The target is the damage-inducible protein DinB from Acidobacteriota.

Target sequence: MRIADTLLPEWDHELAVTRRVVERIPDEKLDWKPHEKSWTLRQLATHLVGIPGWMPMIIEKDRADLAAGDANAISSPAESRAELVRRFGEYAAAARTALAGADNATLLAPWSLRNGATTFFTMPRAGVLRGFIFSHMIHHRAQLAVYLRLLDVPVPSIYGPSADESGS

Starting minibinder sequence: MEYSAWDVIWAMFEAIMHGDEESQEDVREVLNESMEQYPDNKELKKLYRQFLKYLDEGDQKGMSKAMKKVVKILFEEQ

The two are predicted to dock like this:
């Protein structure tokens, strides 16, 4: 059995949930933040939406290098909810294609994250996908749900009923 | 709050990549809590303190080197 075949159902579910939360973002509140030291809604949403954009770099290349600007495109501040949704769809689709095409040899092979001369880690891609992509996206999605609640925007169901929905 | 190895790695990475006040405050909380919760790993505590010192100094290269050593300890097996 391919590792990718076990991950794809989880990916599809988590992306669908995340898209529903991103679709609730109010355009007129993109520059709002809950505290002077917090990210704005724009910053948080841009970061969250960019997480699936890492997937092709992880699967299809041996490394990503911050000093080379490898994360620059996915980090560009988004102008609107429509742009966030469009980027998320584009990144999610490219990520799914890369994951669906990955054999076990690829997912068990090492991948590196570095900043110039300093390599932060080298580890099997499967572990990077679990920690850096899946868990990371779920973490920031939870933050976005809190931002939406603070803005009195209905929060979609994520893992069960919310105050606004009955667990669909 | 109990923080996992990946929580530590995200916080350090985000502080290096973004450098804004939230990422800096987040990594301070994560590393300080981790040091309090698991006081017996003296080498890791030393590296967390080094990272925080470099963070205070704005030393991106120092932060990156400290992070590399932290990741090695967190994911190297006994």

All structures and binding outcomes here are computed predictions, and none comes from an experiment.

## Variant 1: M17F and H18F

In the binder's first helix, M17 rests against target L66, while H18 has no consistent partner. Predicted affinity following M17F and H18F turns out about the same, and the starting design remains the running best.

F17 still meets L66, and F18 reaches target W39 and H47. Elsewhere, binder S64 loses its hydrogen bond to target N115, and binder K68 leaves target T118. These losses may offset the added aromatic contact.

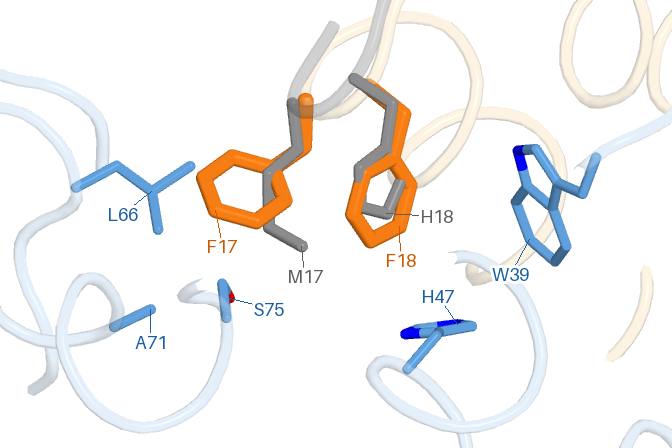
M17F and H18F near target W39, H47 and L66, with old side chains in gray, new ones in orange and target residues in blue. Only one of the repeated predictions is pictured each time, with dashes for its possible hydrogen bonds; the description keeps to bonds found in a majority of the models.

## Variant 2: E21Q and S64H

Binder E21, in the second helix, makes no lasting contact. S64, in the fourth, hydrogen-bonds to target N115 and lies against T118 and F120. The expectation is that E21Q with S64H greatly weakens binding, so neither is kept.

The complex cannot be modelled reliably. Histidine may be too bulky for the serine's place, but its effect cannot be separated from that of E21Q.

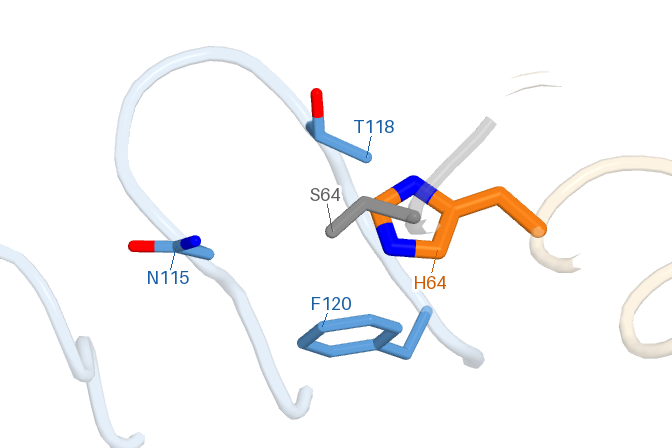
The site of S64H, with target N115, T118 and F120.

## Variant 3: H18F and K68Q

Binder H18 lacks a regular partner, and K68, in the fourth helix, touches target T118. Modelled engagement of the target intensifies with H18F and K68Q, and this variant becomes the running best.

F18 lies against target W39 and H47. Q68 keeps the T118 contact and also meets target T119, hydrogen-bonding to its backbone. A ring among rings and an amide beside an accessible backbone are both plausible gains, though neither change is tested alone.

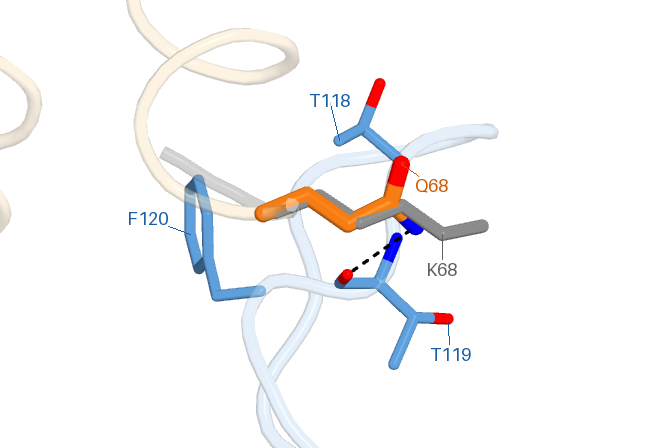
K68Q beside target T118, T119 and F120.

## Variant 4: W6F and E14I

In the first helix, binder W6 covers target M123, V128, G131 and F132, while binder E14 hydrogen-bonds to target H47, H136 and H140. The predicted affinity class for W6F with E14I is severely compromised, and the running best stands.

No dependable bound structure emerges. Isoleucine cannot hydrogen-bond to the histidines, and phenylalanine covers less surface than tryptophan, so either loss could be responsible.

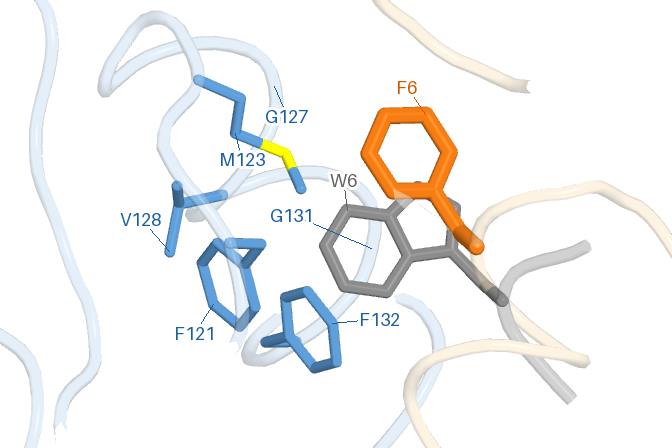
The site of W6F, with target M123, V128, G131 and F132.

## Variant 5: I16T

Binder I16, in the first helix, leans on target F120. Computed affinity following I16T turns out far lower, so isoleucine stays.

The binder's placement becomes uncertain, leaving no new contacts to interpret. Threonine keeps the branched shape but is smaller and polar, which suggests that a hydrophobic surface against F120 matters.

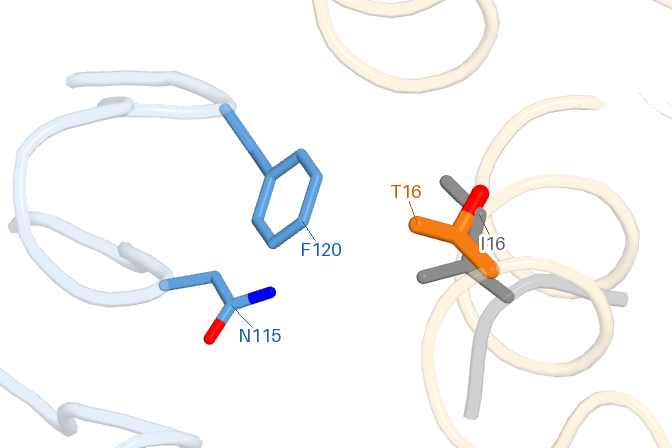
The site of I16T, with target N115 and F120.

## Variant 6: W10M and E22Q

Binder W10, in the first helix, hydrogen-bonds to the backbone of target G131 and touches S135, H136 and H139. Binder E22, in the second, meets target S38 and W39 and shares a main-chain hydrogen bond with K37. The prediction is that W10M with E22Q leaves binding essentially unchanged, and the pair is not adopted.

M10 touches target F132 and H136. Q22 preserves the glutamate's contacts and adds a hydrogen bond to the W39 backbone. Tryptophan's broad reach seems dispensable, unless Q22 compensates for its loss.

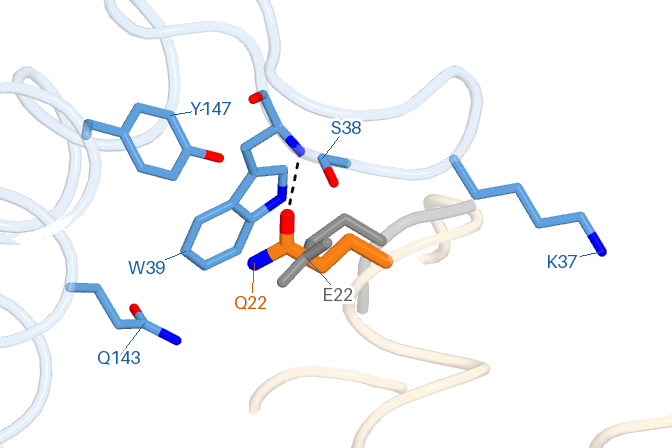
E22Q beside target K37, S38 and W39.

## Variant 7: W10I

Binder W10, which spans target G131, S135, H136 and H139, now changes alone. Predicted engagement by the W10I variant intensifies, making it the running best.

I10 touches only H136, and binder W6 gains contact with target F121. A compact hydrophobic side chain may let the helix settle more comfortably, showing that a residue with many contacts need not be the best fit.

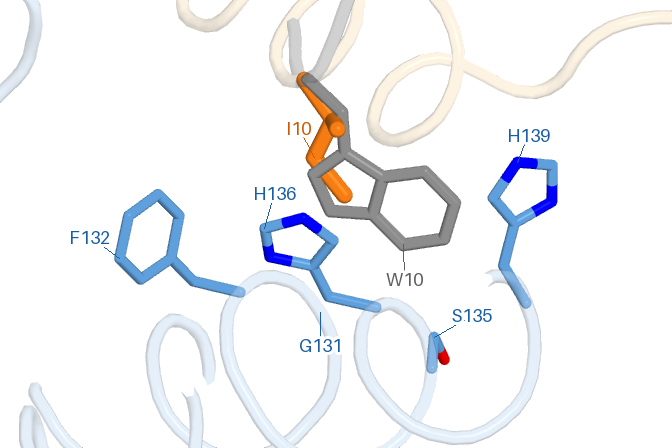
W10I beside target G131, S135, H136 and H139.

## Variant 8: F75W

Binder F75, late in the fourth helix, rests on target M123. For F75W, modelled affinity is compromised, and phenylalanine is retained.

W75 also rests on M123 and finds no further partner. The larger ring may be harder to accommodate, but the contacts do not explain the decline.

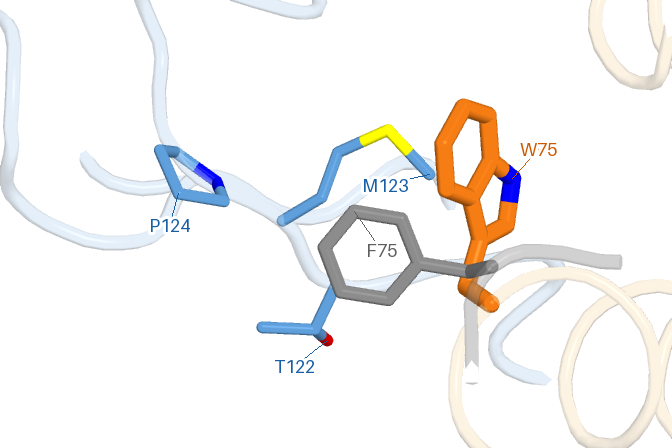
F75W beside target T122, M123 and P124.

## Variant 9: I16F and E22D

Binder I16 touches target F120, and binder E22 lies along target K37, S38 and W39. Affinity following I16F and E22D is predicted to be much lower, and both are discarded.

F16 still meets F120, whereas D22 keeps only S38, losing W39 and the main-chain bond to K37. Crowding at position 16 or the shorter reach of aspartate could account for the result.

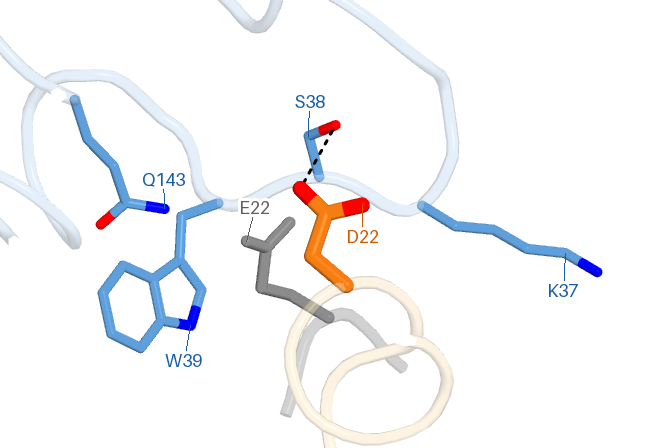
E22D beside target K37, S38 and W39.

## Variant 10: I9F

Binder I9, in the first helix, sits against target F121. I9F is expected to weaken binding sharply, so the running best holds.

F9 reaches target F132 as well as F121, but its neighbours are disturbed. Binder W6 trades target F121 for G127, binder F13 loses target L66, and binder E14 no longer nestles against target H47. The ring probably acts as a wedge that shifts the helix.

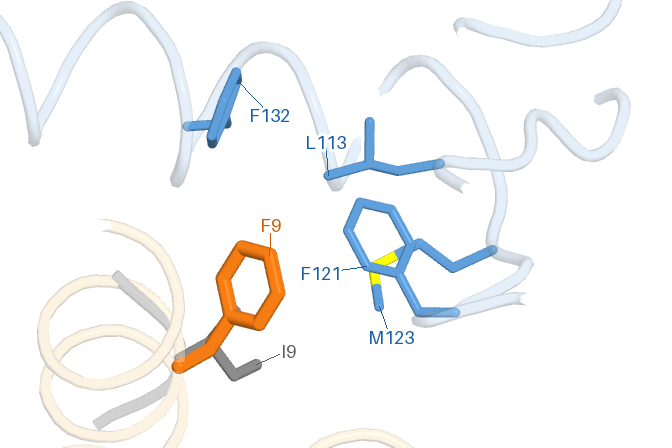
I9F beside target L113, F121, M123 and F132.

## Variant 11: F18D and E21A

Binder F18 lies against target W39 and H47, and binder E21 now touches target K37. Computed engagement wanes steeply with F18D and E21A, and neither is carried forward.

D18 only grazes target H47 and S75, and A21 has no lasting partner. Binder F13 gains target F120 and binder M17 gains target L66, evidently too little in return. Placing a charge on an aromatic patch is a likely cost, although losing the K37 contact may contribute.

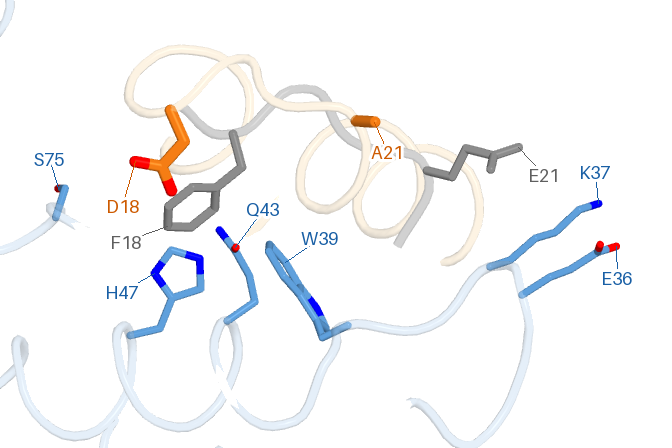
F18D and E21A near target K37, W39, H47 and S75.

## Variant 12: D20K and E22N

Binder D20, in the loop after the first helix, touches and hydrogen-bonds to target W39. Binder E22 adjoins target K37, S38 and W39. The predicted affinity class for D20K with E22N is essentially unaltered, and the running best stays.

K20 makes no regular contact and binder E21 leaves K37, while N22 meets only W39 and hydrogen-bonds to it. Asparagine may take over the role of D20.

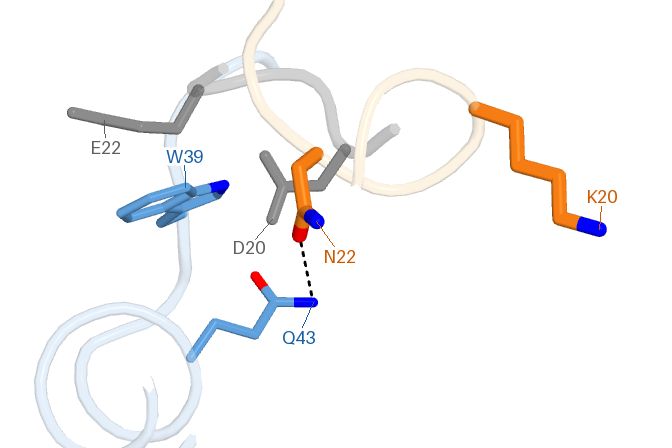
D20K and E22N near target W39 and Q43, with the old binder superimposed on the new pose.

## Variant 13: E25Y and S64L

Binder E25, in the second helix, forms a salt bridge with target K37, and binder S64 touches target T118 and F120. Modelled affinity following E25Y and S64L turns out far lower, so both are dropped.

Y25 finds no stable partner, while L64 keeps the serine's neighbours. The first helix gains some contacts, but binder I9, F13 and E14 lose their packing with target F121, W54 and H47, respectively. The missing salt bridge or the added bulk at position 64 may unseat the binder.

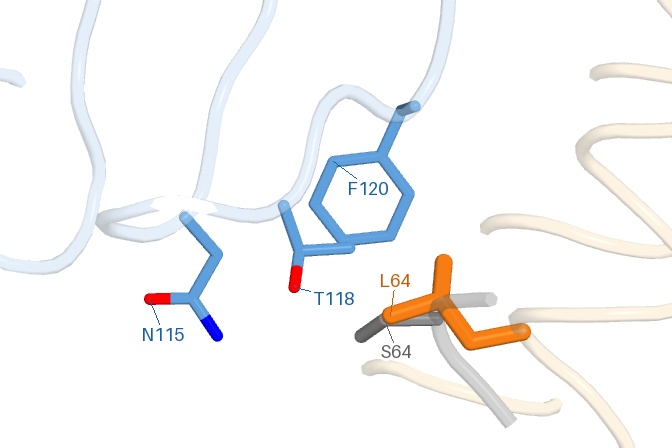
S64L beside target N115, T118 and F120.

## Variant 14: E22H and S64D

Binder E22 borders target K37, S38 and W39, while binder S64 sits by target T118 and F120. The prediction is that E22H with S64D strengthens binding, and the pair joins the running best.

H22 keeps S38 and W39 without the main-chain bond to K37. D64 retains T118 and F120 and adds contact and a hydrogen bond with target N115, though binder Q68 no longer rests on target T119. A carboxylate suits the N115 amide and may explain the gain, but H22 could share the credit.

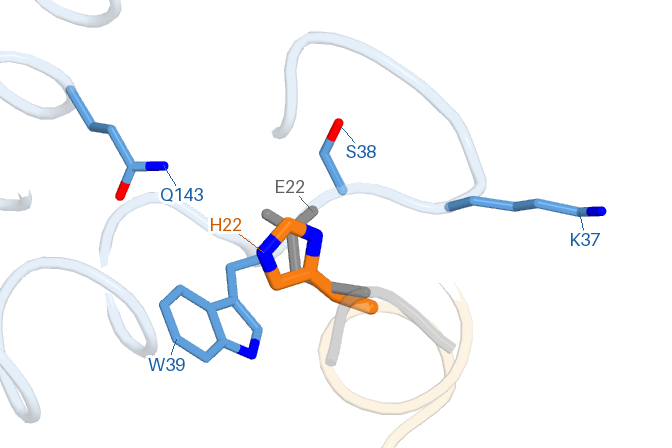
E22H beside target K37, S38 and W39.

## Variant 15: M17Y and V71D

Binder M17 now touches target W54, and binder V71, in the fourth helix, meets target F121. Predicted engagement wanes greatly with M17Y and V71D, leaving the running best in place.

Y17 moves to target L66 and A71, hydrogen-bonding to S75 and the A71 backbone. D71 remains against F121. Stripping water from a carboxylate beside that ring is probably costly, though the lost W54 contact may also matter.

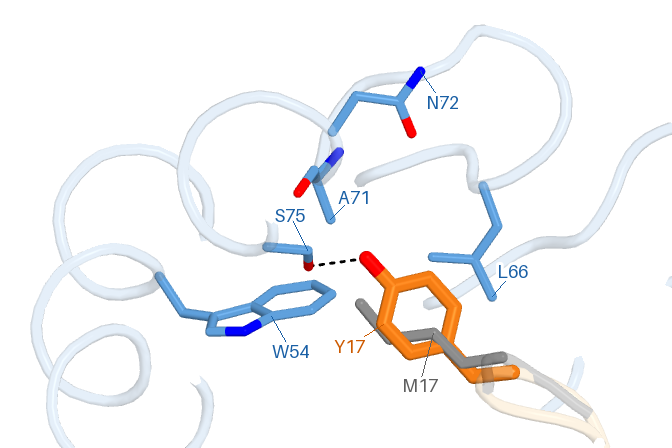
M17Y beside target W54, L66, A71 and S75.

## Variant 16: E21D and D64V

Binder E21 touches target K37, and binder D64 hydrogen-bonds to target N115 beside T118 and F120. For E21D with D64V, computed affinity is heavily compromised, and neither change is kept.

D21 still meets K37, and binder H22 gains a main-chain bond to it. V64 loses N115, while binder M17 and Q68 part from target W54 and T118, respectively. This fits a preference for a small hydrogen-bonding residue at position 64, without ruling out harm from E21D.

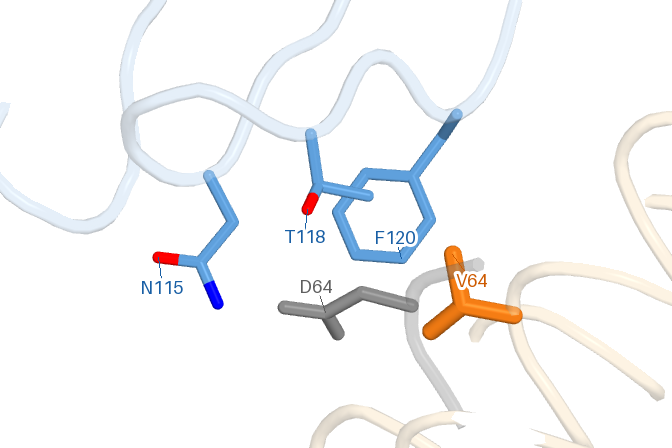
D64V beside target N115, T118 and F120.

## Variant 17: F75L

Binder F75 rests on target M123. Predicted affinity following F75L turns out about the same, so the running best keeps phenylalanine.

L75 merely brushes M123, which suggests that close packing here contributes little.

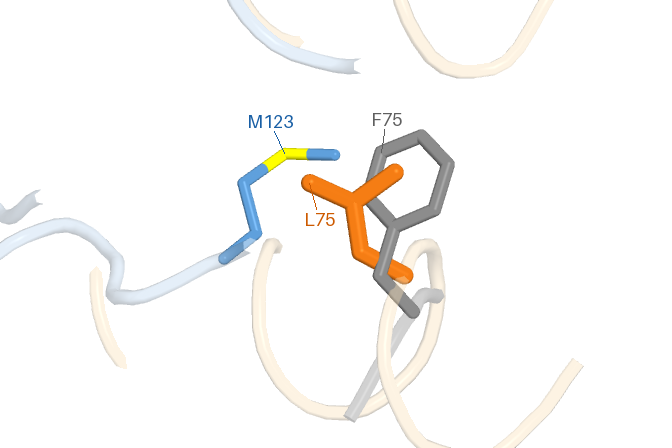
F75L beside target M123.

## What the predictions favor

The best design overall is variant 14, which carries W10I, H18F, E22H, S64D and K68Q and is predicted to bind far better than the starting design.

Final sequence: MEYSAWDVIIAMFEAIMFGDEHSQEDVREVLNESMEQYPDNKELKKLYRQFLKYLDEGDQKGMDKAMQKVVKILFEEQ

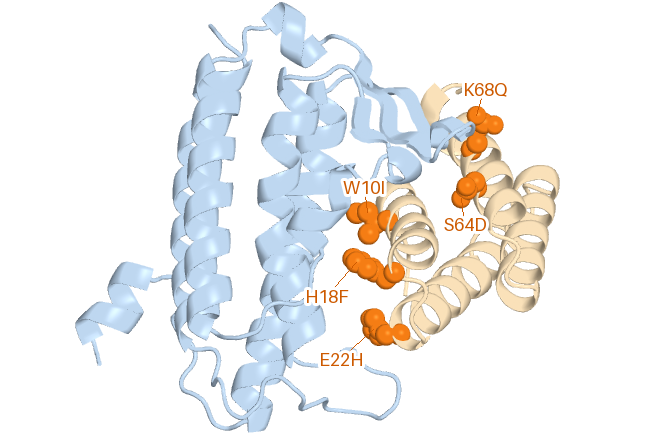
The whole final complex, with the target in pale blue, the binder in pale orange and side chains that differ from the start as orange spheres.

The predictions favor a closely fitted hydrophobic face on the binder's first helix. W6 covers target M123, V128, G131 and F132, F13 meets target W54, L66 and L113, and F18 lies against target W39 and H47. Isoleucine suits positions 9, 10 and 16, facing target F121, H136 and F120, and these preferences are the clearest because each rests on a single change. Within this face, binder E14 offers a carboxylate to target H47, H136 and H140.

On the fourth helix, the favored design pairs polar D64 and Q68 with target N115 and the T119 backbone, and nonpolar M67 and V71 with target F120 and F121. Binder positions 20 to 22 and 25 present polar side chains to target K37, S38 and W39. Position 22 accepts several of these, and position 75 tolerates leucine.

The predictions disfavor extra bulk at binder positions 9 and 75 and a small polar residue at 16. Paired changes add less certain warnings against aspartate at 18 or 71, bulky or nonpolar residues at 64, and replacing W6, E14, E21 or E25.